Student: The target is a DUF4304 domain-containing protein from unclassified Candidatus Saccharibacteria, possibly just one domain of it.

Target sequence: MQSYEEVAREVDGIVDSMGEHIDGNIKKIVIALRMAGFPTSSSCEGHTNWGLPYPWVEVYALEQEGVAWKKTNNLERKKMQSFIEDFNKSHKANHHLLLQNIGIFGAFRLQNVTWDQNAEADLDKLLDYQKEMDSFAEFIFQKLEANN

The starting design is a 78-residue minibinder: MKRELTEMEKEVEDQTIDKLKENGGKLRVGKMPMDLAADFKIVLGESTEPVIVELVKNFKNVEVVKDEDDGFVYLKLV

The two are predicted to dock like this:
Amino acid sequence: MQSYEEVAREVDGIVDSMGEHIDGNIKKIVIALRMAGFPTSSSCEGHTNWGLPYPWVEVYALEQEGVAWKKTNNLERKKMQSFIEDFNKSHKANHHLLLQNIGIFGAFRLQNVTWDQNAEADLDKLLDYQKEMDSFAEFIFQKLEANN
Amino acid sequence: MKRELTEMEKEVEDQTIDKLKENGGKLRVGKMPMDLAADFKIVLGESTEPVIVELVKNFKNVEVVKDEDDGFVYLKLV
Repeated sequence: MQSYEEVAREVDGIVDSMGEHIDGNIKKIVIALRMAGFPTSSSCEGHTNWGLPYPWVEVYALEQEGVAWKKTNNLERKKMQSFIEDFNKSHKANHHLLLQNIGIFGAFRLQNVTWDQNAEADLDKLLDYQKEMDSFAEFIFQKLEANN
Repeated sequence: MKRELTEMEKEVEDQTIDKLKENGGKLRVGKMPMDLAADFKIVLGESTEPVIVELVKNFKNVEVVKDEDDGFVYLKLV
């Protein structure tokens, strides 16, 4: 398992095609997920004035063989669902985390908004969602320490 | 001359054709459905228009067309 410092350095080095780094308010959960072995592929802290009004992290295992990618990503999804279930048991509030399937290759997003999203952009909700992501990241860090 | 597609590229080809059929045979590359755009990014490592266009030129039954009136690039079912 890579150290926090190793993973944080790798995450700080990630840029998108526009040259933009990982958003500050999603960085902790991206680090935690990568330390737990999840291959994060994209993320956003959420915005009230453009894009999606909730934070999200996309996970996709890189596979070179076509038939294996769906199986690999389904295992990753099951593993993350277990982390979410354990988190919800230890934290009696803020049960907004869910996994949303994306596309045909088994990619999925960790996010805070239910499928029936009808929410207007709301800064207070966005901040609460970001706090839940941070709490989940701390839970993952603690779980990884306990399993060392 | 069209090159051989990988297995993942063939899956995206099928998805692209399905999405075109659902959308009247035409899709703007810059505004394609989110799930299709995500799948192109997975296959290509990025989802910029030139990279998508370069792959799609190898698809069967899909034409890449630049509209002279609006300047946008479209995928068109043929």

Where does it sit?

Tutor: Its first two helices meet a greasy patch formed by target Y60, W69 and the loop carrying G103, I104 and F105. Binder M8, E11, V12 and Q15 reach it from helix 1, and D39, I42 and V43 from helix 2. All structures and binding effects here are computed predictions, not measurements.

Student: Is the binder's I42F variant predicted to bind the target more weakly than the starting design, or more strongly?

Tutor: More weakly, most likely. I42 rests against target Y60 and F105, whereas the variant has no reliable docked position. The larger ring may not fit in this setting. The starting design remains the running best.

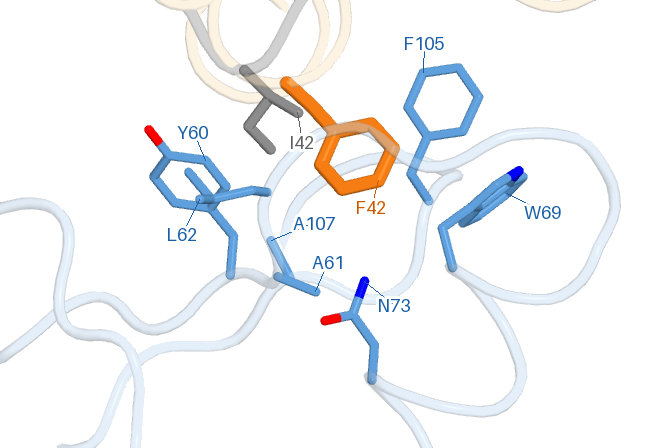
I42F near target Y60, W69 and F105, with the old side chain gray, the new one orange and target residues blue. Only one of the repeated predictions is pictured each time, with dashes for its possible hydrogen bonds; the discussion ignores those that don't recur across predictions.

Student: What's E11M likely to do to binding?

Tutor: Likely enhance it, so it joins the running best. E11 lies against target W69 and F105; methionine keeps both and adds I104. A flexible, uncharged chain probably suits these greasy neighbors better than a carboxylate. Elsewhere, binder M34 reaches target R109, and binder K41 hydrogen-bonds to the backbone of target S41.

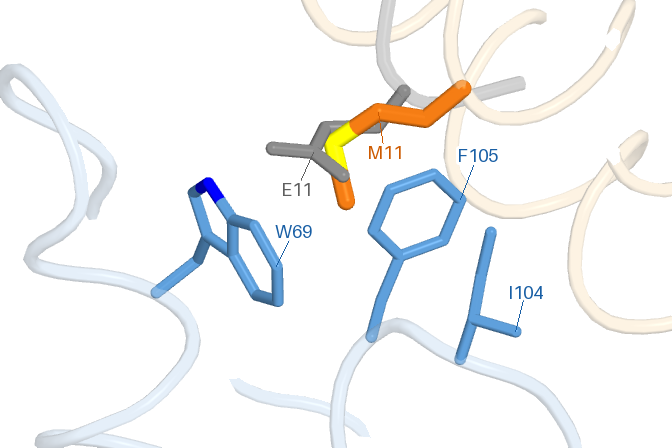
E11M with target W69, I104 and F105.

Student: Is the interaction likely to be reinforced by M11Y?

Tutor: No, likely badly undermined, so M11 stays. Methionine nestles among target W69, I104 and F105, but with tyrosine no convincing complex emerges. A rigid ring may be unable to adapt to that space.

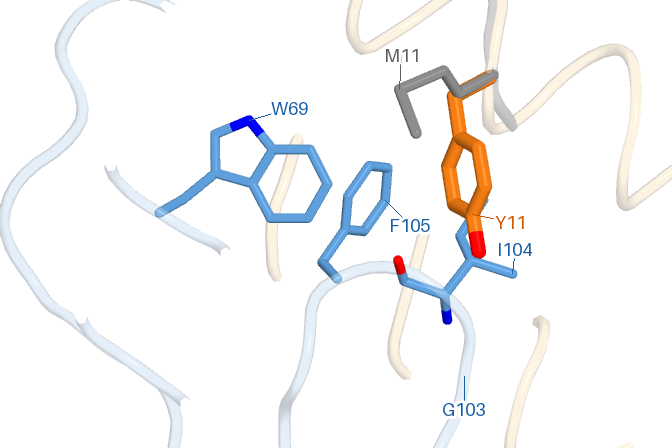
M11Y, overlaid on the earlier pose, near target W69, I104 and F105.

Student: Were the binder to carry D35E+K41Y+I42K, how would it fare in the next trial?

Tutor: Likely far worse than the running best. These helix 2 residues ordinarily touch target I102, S41, and Y60 with F105, respectively; the variant's placement is uncertain. Putting lysine's charge against aromatic rings could be costly, but the three effects cannot be separated.

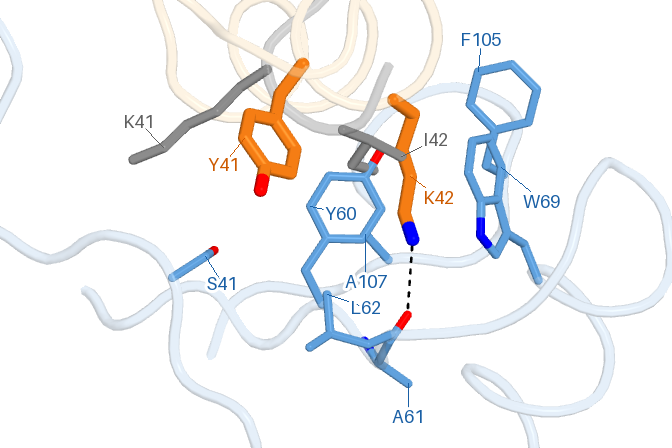
I42K and K41Y near target S41, Y60 and F105.

Student: Would M11Y+V12W+E46L be expected to mature affinity?

Tutor: No, it is predicted to erode affinity sharply, leaving no dependable pose. Binder M11 and V12 both touch target F105, so two big rings might crowd it, while loop residue E46 only grazes target S17. M11Y already fares badly alone, so we learn little about its companions.

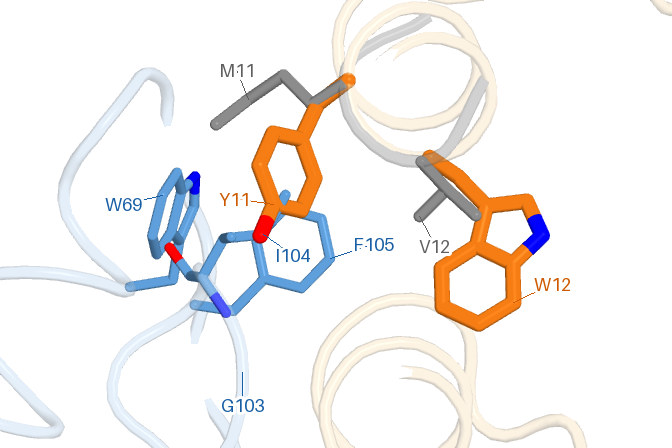
M11Y and V12W, overlaid on the earlier pose, near target W69, I104 and F105.

Student: Does K41Y+I42E+N61D do anything to predicted binding at all?

Tutor: Yes, it likely weakens it, and the docking becomes uncertain. The replacements remove binder K41's hydrogen-bonding amine and put an acid where I42 meets target Y60 and F105. Either could matter; loop residue N61 has no lasting target contact. The running best still carries only E11M.

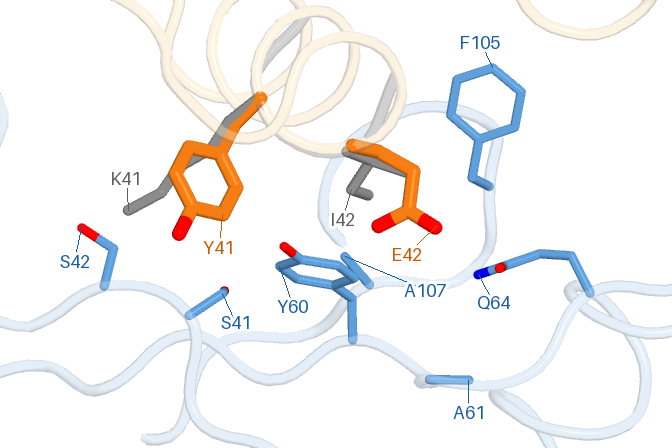
I42E and K41Y, overlaid on the earlier pose, near target S41, Y60 and F105.

Student: Is the M8S variant predicted to bind more weakly than the running best, or more strongly?

Tutor: More strongly, most likely, and it is kept. M8 leans on target W69 and F105. Serine retains F105 and hydrogen-bonds to target E65 and the G66 backbone. Binder T6 and E7 now also bond to E65, although M34 and K41 lose contacts. A small polar residue seems to let the start of helix 1 approach this loop.

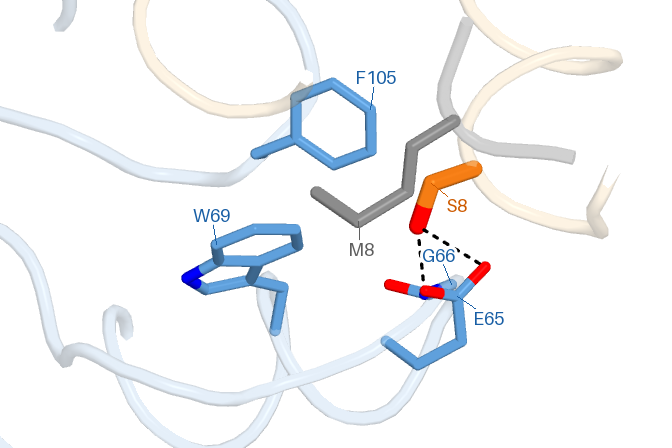
M8S with target E65, G66, W69 and F105.

Student: What's S8R likely to do to binding?

Tutor: Likely diminish it, so S8 stays. Arginine lies against target W69 and F105, as methionine does, but serine's hydrogen bonds disappear, along with those from binder T6 and E7 to target E65. A long side chain may hold the helix away.

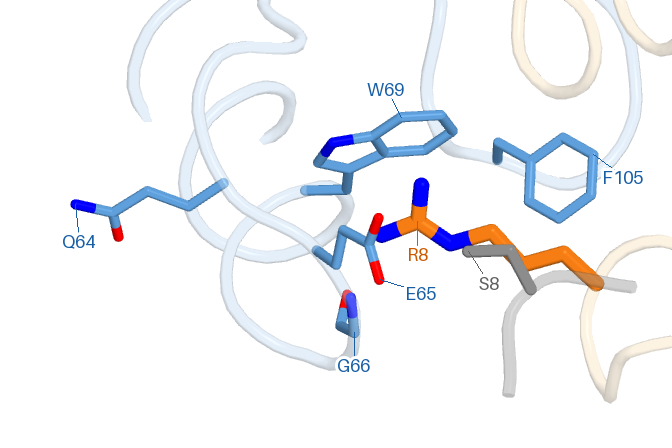
S8R with target E65, G66, W69 and F105.

Student: Is the interaction likely to be reinforced by E7W+V12E+Q15T+I42L?

Tutor: No, likely severely undermined, with no clear binding position. In the running best, E7 engages target E65 through V67, V12 touches F105, Q15 touches I104, and I42 meets the aromatic patch. An acid beside F105 is a plausible problem, but any of the four could contribute.

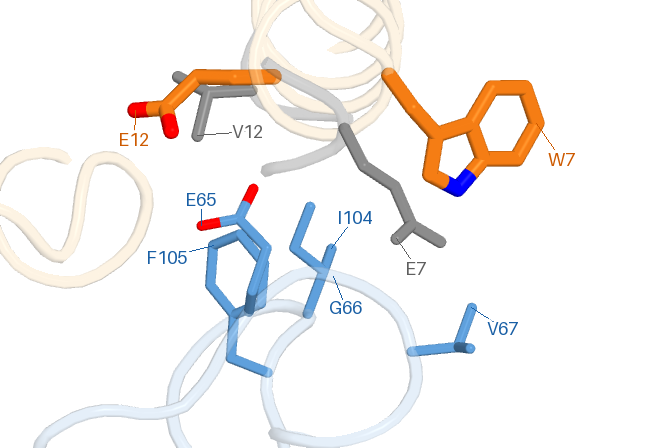
E7W and V12E, overlaid on the earlier pose, near target E65, G66, V67 and F105.

Student: How would a binder carrying S8D+D39N+I42N+V43I fare?

Tutor: Likely far worse than the running best; it has no settled pose. S8D brings an acid near target E65, D39N alters the residue bonding to the target's I104 backbone, and I42N and V43I change greasy contacts with target F105. This trial cannot single out a cause.

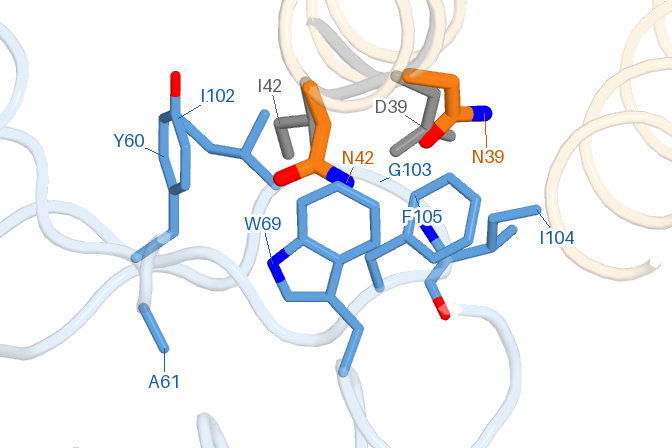
I42N and D39N, overlaid on the earlier pose, near target Y60, I104 and F105.

Student: Would Q15W be predicted to mature affinity?

Tutor: No, predicted affinity falls steeply, so it is dropped. Q15 rests on target I104, while the tryptophan variant cannot be placed with confidence. Even beside a hydrophobic neighbor, that ring may simply be too bulky.

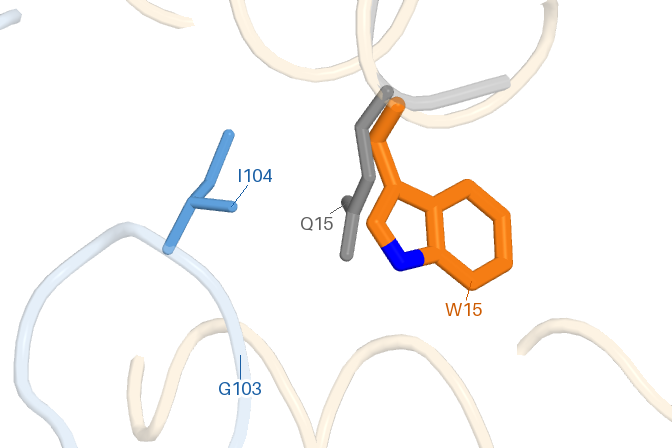
Q15W, overlaid on the earlier pose, near target G103 and I104.

Student: Does Q15E+M34R+I42F+V51A do anything to predicted binding?

Tutor: Yes, it likely strengthens it, and all four are carried forward. F42 keeps isoleucine's contacts with target Y60, W69 and F105 and adds E58, I102 and A107. R34 lies against target W115, where M34 only brushes I102 and R109; arginine often pairs well with aromatic rings. E15 still touches target I104, and position 51 in helix 3 remains without steady contact. Since I42F alone fares worse in the starting design, its value apparently depends on the surrounding sequence. No single replacement can take the credit here.

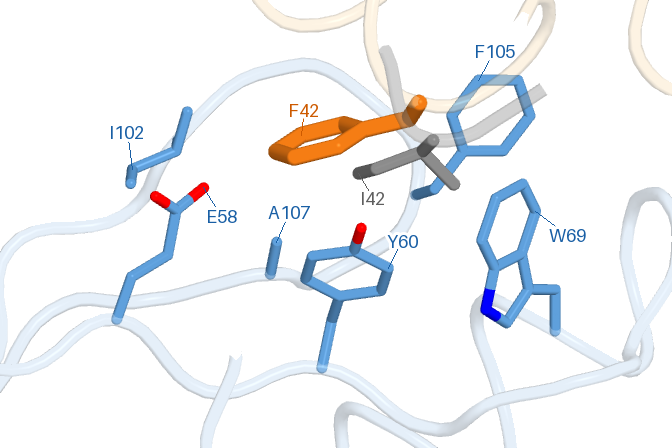
I42F with target E58, Y60, W69, I102, F105 and A107.

Student: Would the D35N+K41F+E46Q variant be expected to bind more weakly than the running best, or more strongly?

Tutor: More strongly, most likely, making it the new running best. N35 keeps aspartate's hydrogen bond to the target's G103 backbone. K41F trades a salt bridge with target E58 for a glancing touch on Y60, binder F42 also loses E58, and position 46 makes no steady contact either way. These contacts don't explain the gain.

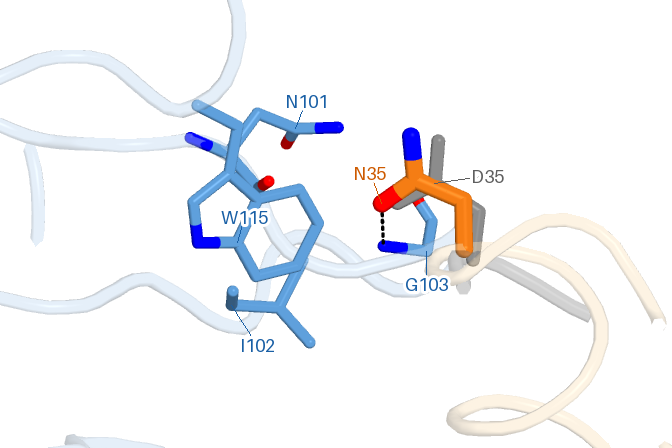
D35N with target I102, G103 and W115.

Student: What's F42Y likely to do to binding?

Tutor: Likely little, so F42 stays. Tyrosine keeps the contacts with target Y60, W69, I102 and A107, touches F105, and hydrogen-bonds to E58. That bond may only repay the cost of taking the hydroxyl out of water.

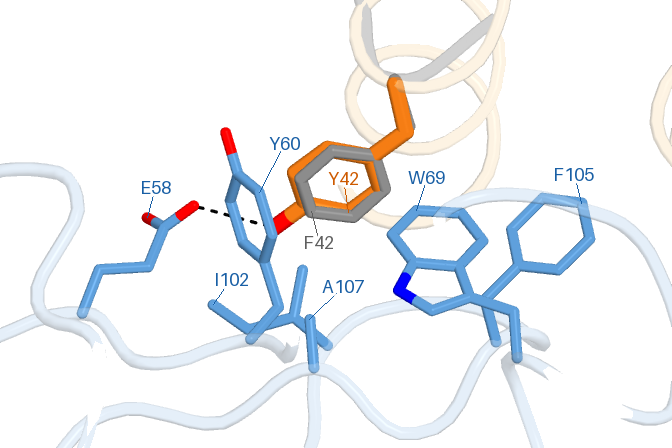
F42Y with target E58, Y60, W69, I102, F105 and A107.

Student: Is the interaction likely to be reinforced by E7D+V12E+R34K+D39N?

Tutor: No, likely heavily undermined, with no trustworthy pose. The original residues touch target G66, F105, W115 and the G103 to F105 loop, respectively. Three replacements look conservative, and V12E again puts charge beside F105. But neither V12E nor D39N has appeared alone, so both are only suspects.

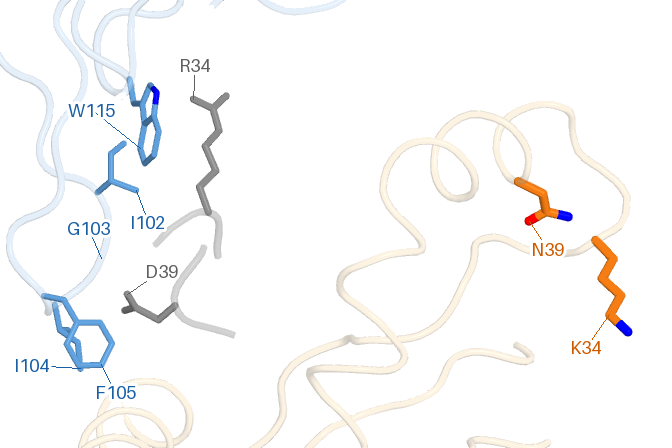
D39N and R34K, overlaid on the earlier pose, near target G103, I104, F105 and W115.

Student: Were the binder to carry S8V+E15D+F41Y, how would it fare?

Tutor: Likely far worse than the running best. V8 still touches target F105 but lacks serine's bond to the G66 backbone, and binder T6 loses target E65. D15 keeps target I104, while Y41 loses the faint touch on Y60. The lost hydrogen bonds echo S8R, though the other replacements may contribute.

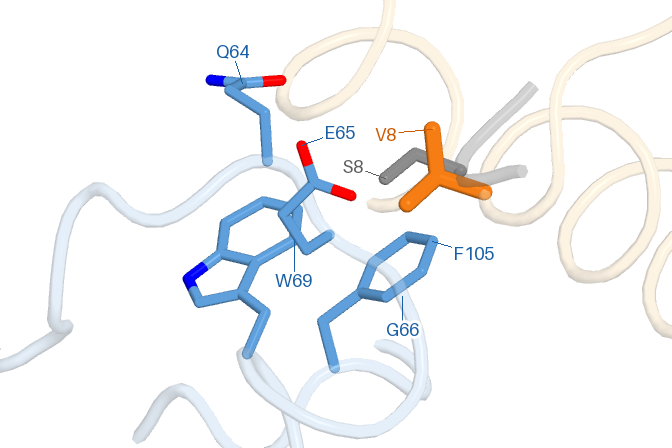
S8V with target E65, G66 and F105.

Student: Is F42I predicted to be an affinity-maturing change?

Tutor: No, it is expected to erode affinity greatly, so F42 stays. Phenylalanine spans target Y60, W69, I102 and A107; isoleucine reaches only W69. In this sequence the ring appears to fill space that isoleucine cannot, reversing the starting design's preference.

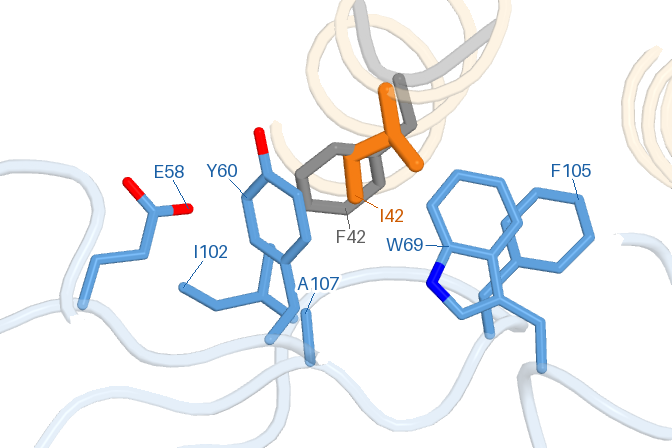
F42I with target Y60, W69, I102 and A107.

Student: Does N35H do anything to predicted binding at all?

Tutor: Not really; it is predicted to be about neutral, and N35 stays. Histidine preserves the bond to the target's G103 backbone and adds contact with I102 and W115. That shared bond may matter more than the extra surface.

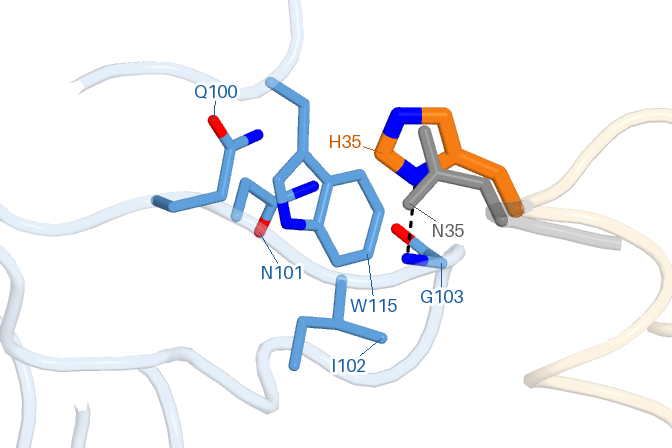
N35H with target I102, G103 and W115.

Student: Which design comes out best overall?

Tutor: The one carrying M8S+E11M+Q15E+M34R+D35N+K41F+I42F+E46Q+V51A. It has a confidently modelled interface and is predicted to bind far better than the start.

Final sequence: MKRELTESEKMVEDETIDKLKENGGKLRVGKMPRNLAADFFFVLGQSTEPAIVELVKNFKNVEVVKDEDDGFVYLKLV

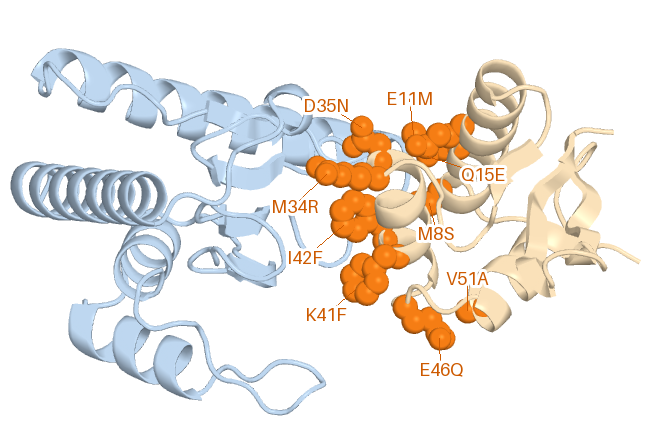
The whole final complex, with the target pale blue, the binder pale orange and side chains that differ from the start as orange spheres.

Student: So what does this target want from a binder?

Tutor: The predictions favor surrounding target F105 with binder S8, M11, V12, D39 and V43. Position 8 suits a small hydrogen-bonding side chain that reaches the target's G66 backbone, with binder T6 bonding to target E65. Position 11 suits flexible, greasy methionine. In the improved sequence, position 42 wants phenylalanine or tyrosine against target Y60, W69, I102 and A107.

Along the target's loop, asparagine or histidine at binder position 35 bonds to the G103 backbone, and binder D39 to the I104 backbone. Binder E15 and R34 rest on target I104 and W115, though their individual worth is untested.

The predictions argue against arginine at 8, tyrosine at 11, tryptophan at 15, and returning to isoleucine at 42. Charge at 12 or 42 also looks risky, but that evidence comes only from combined replacements.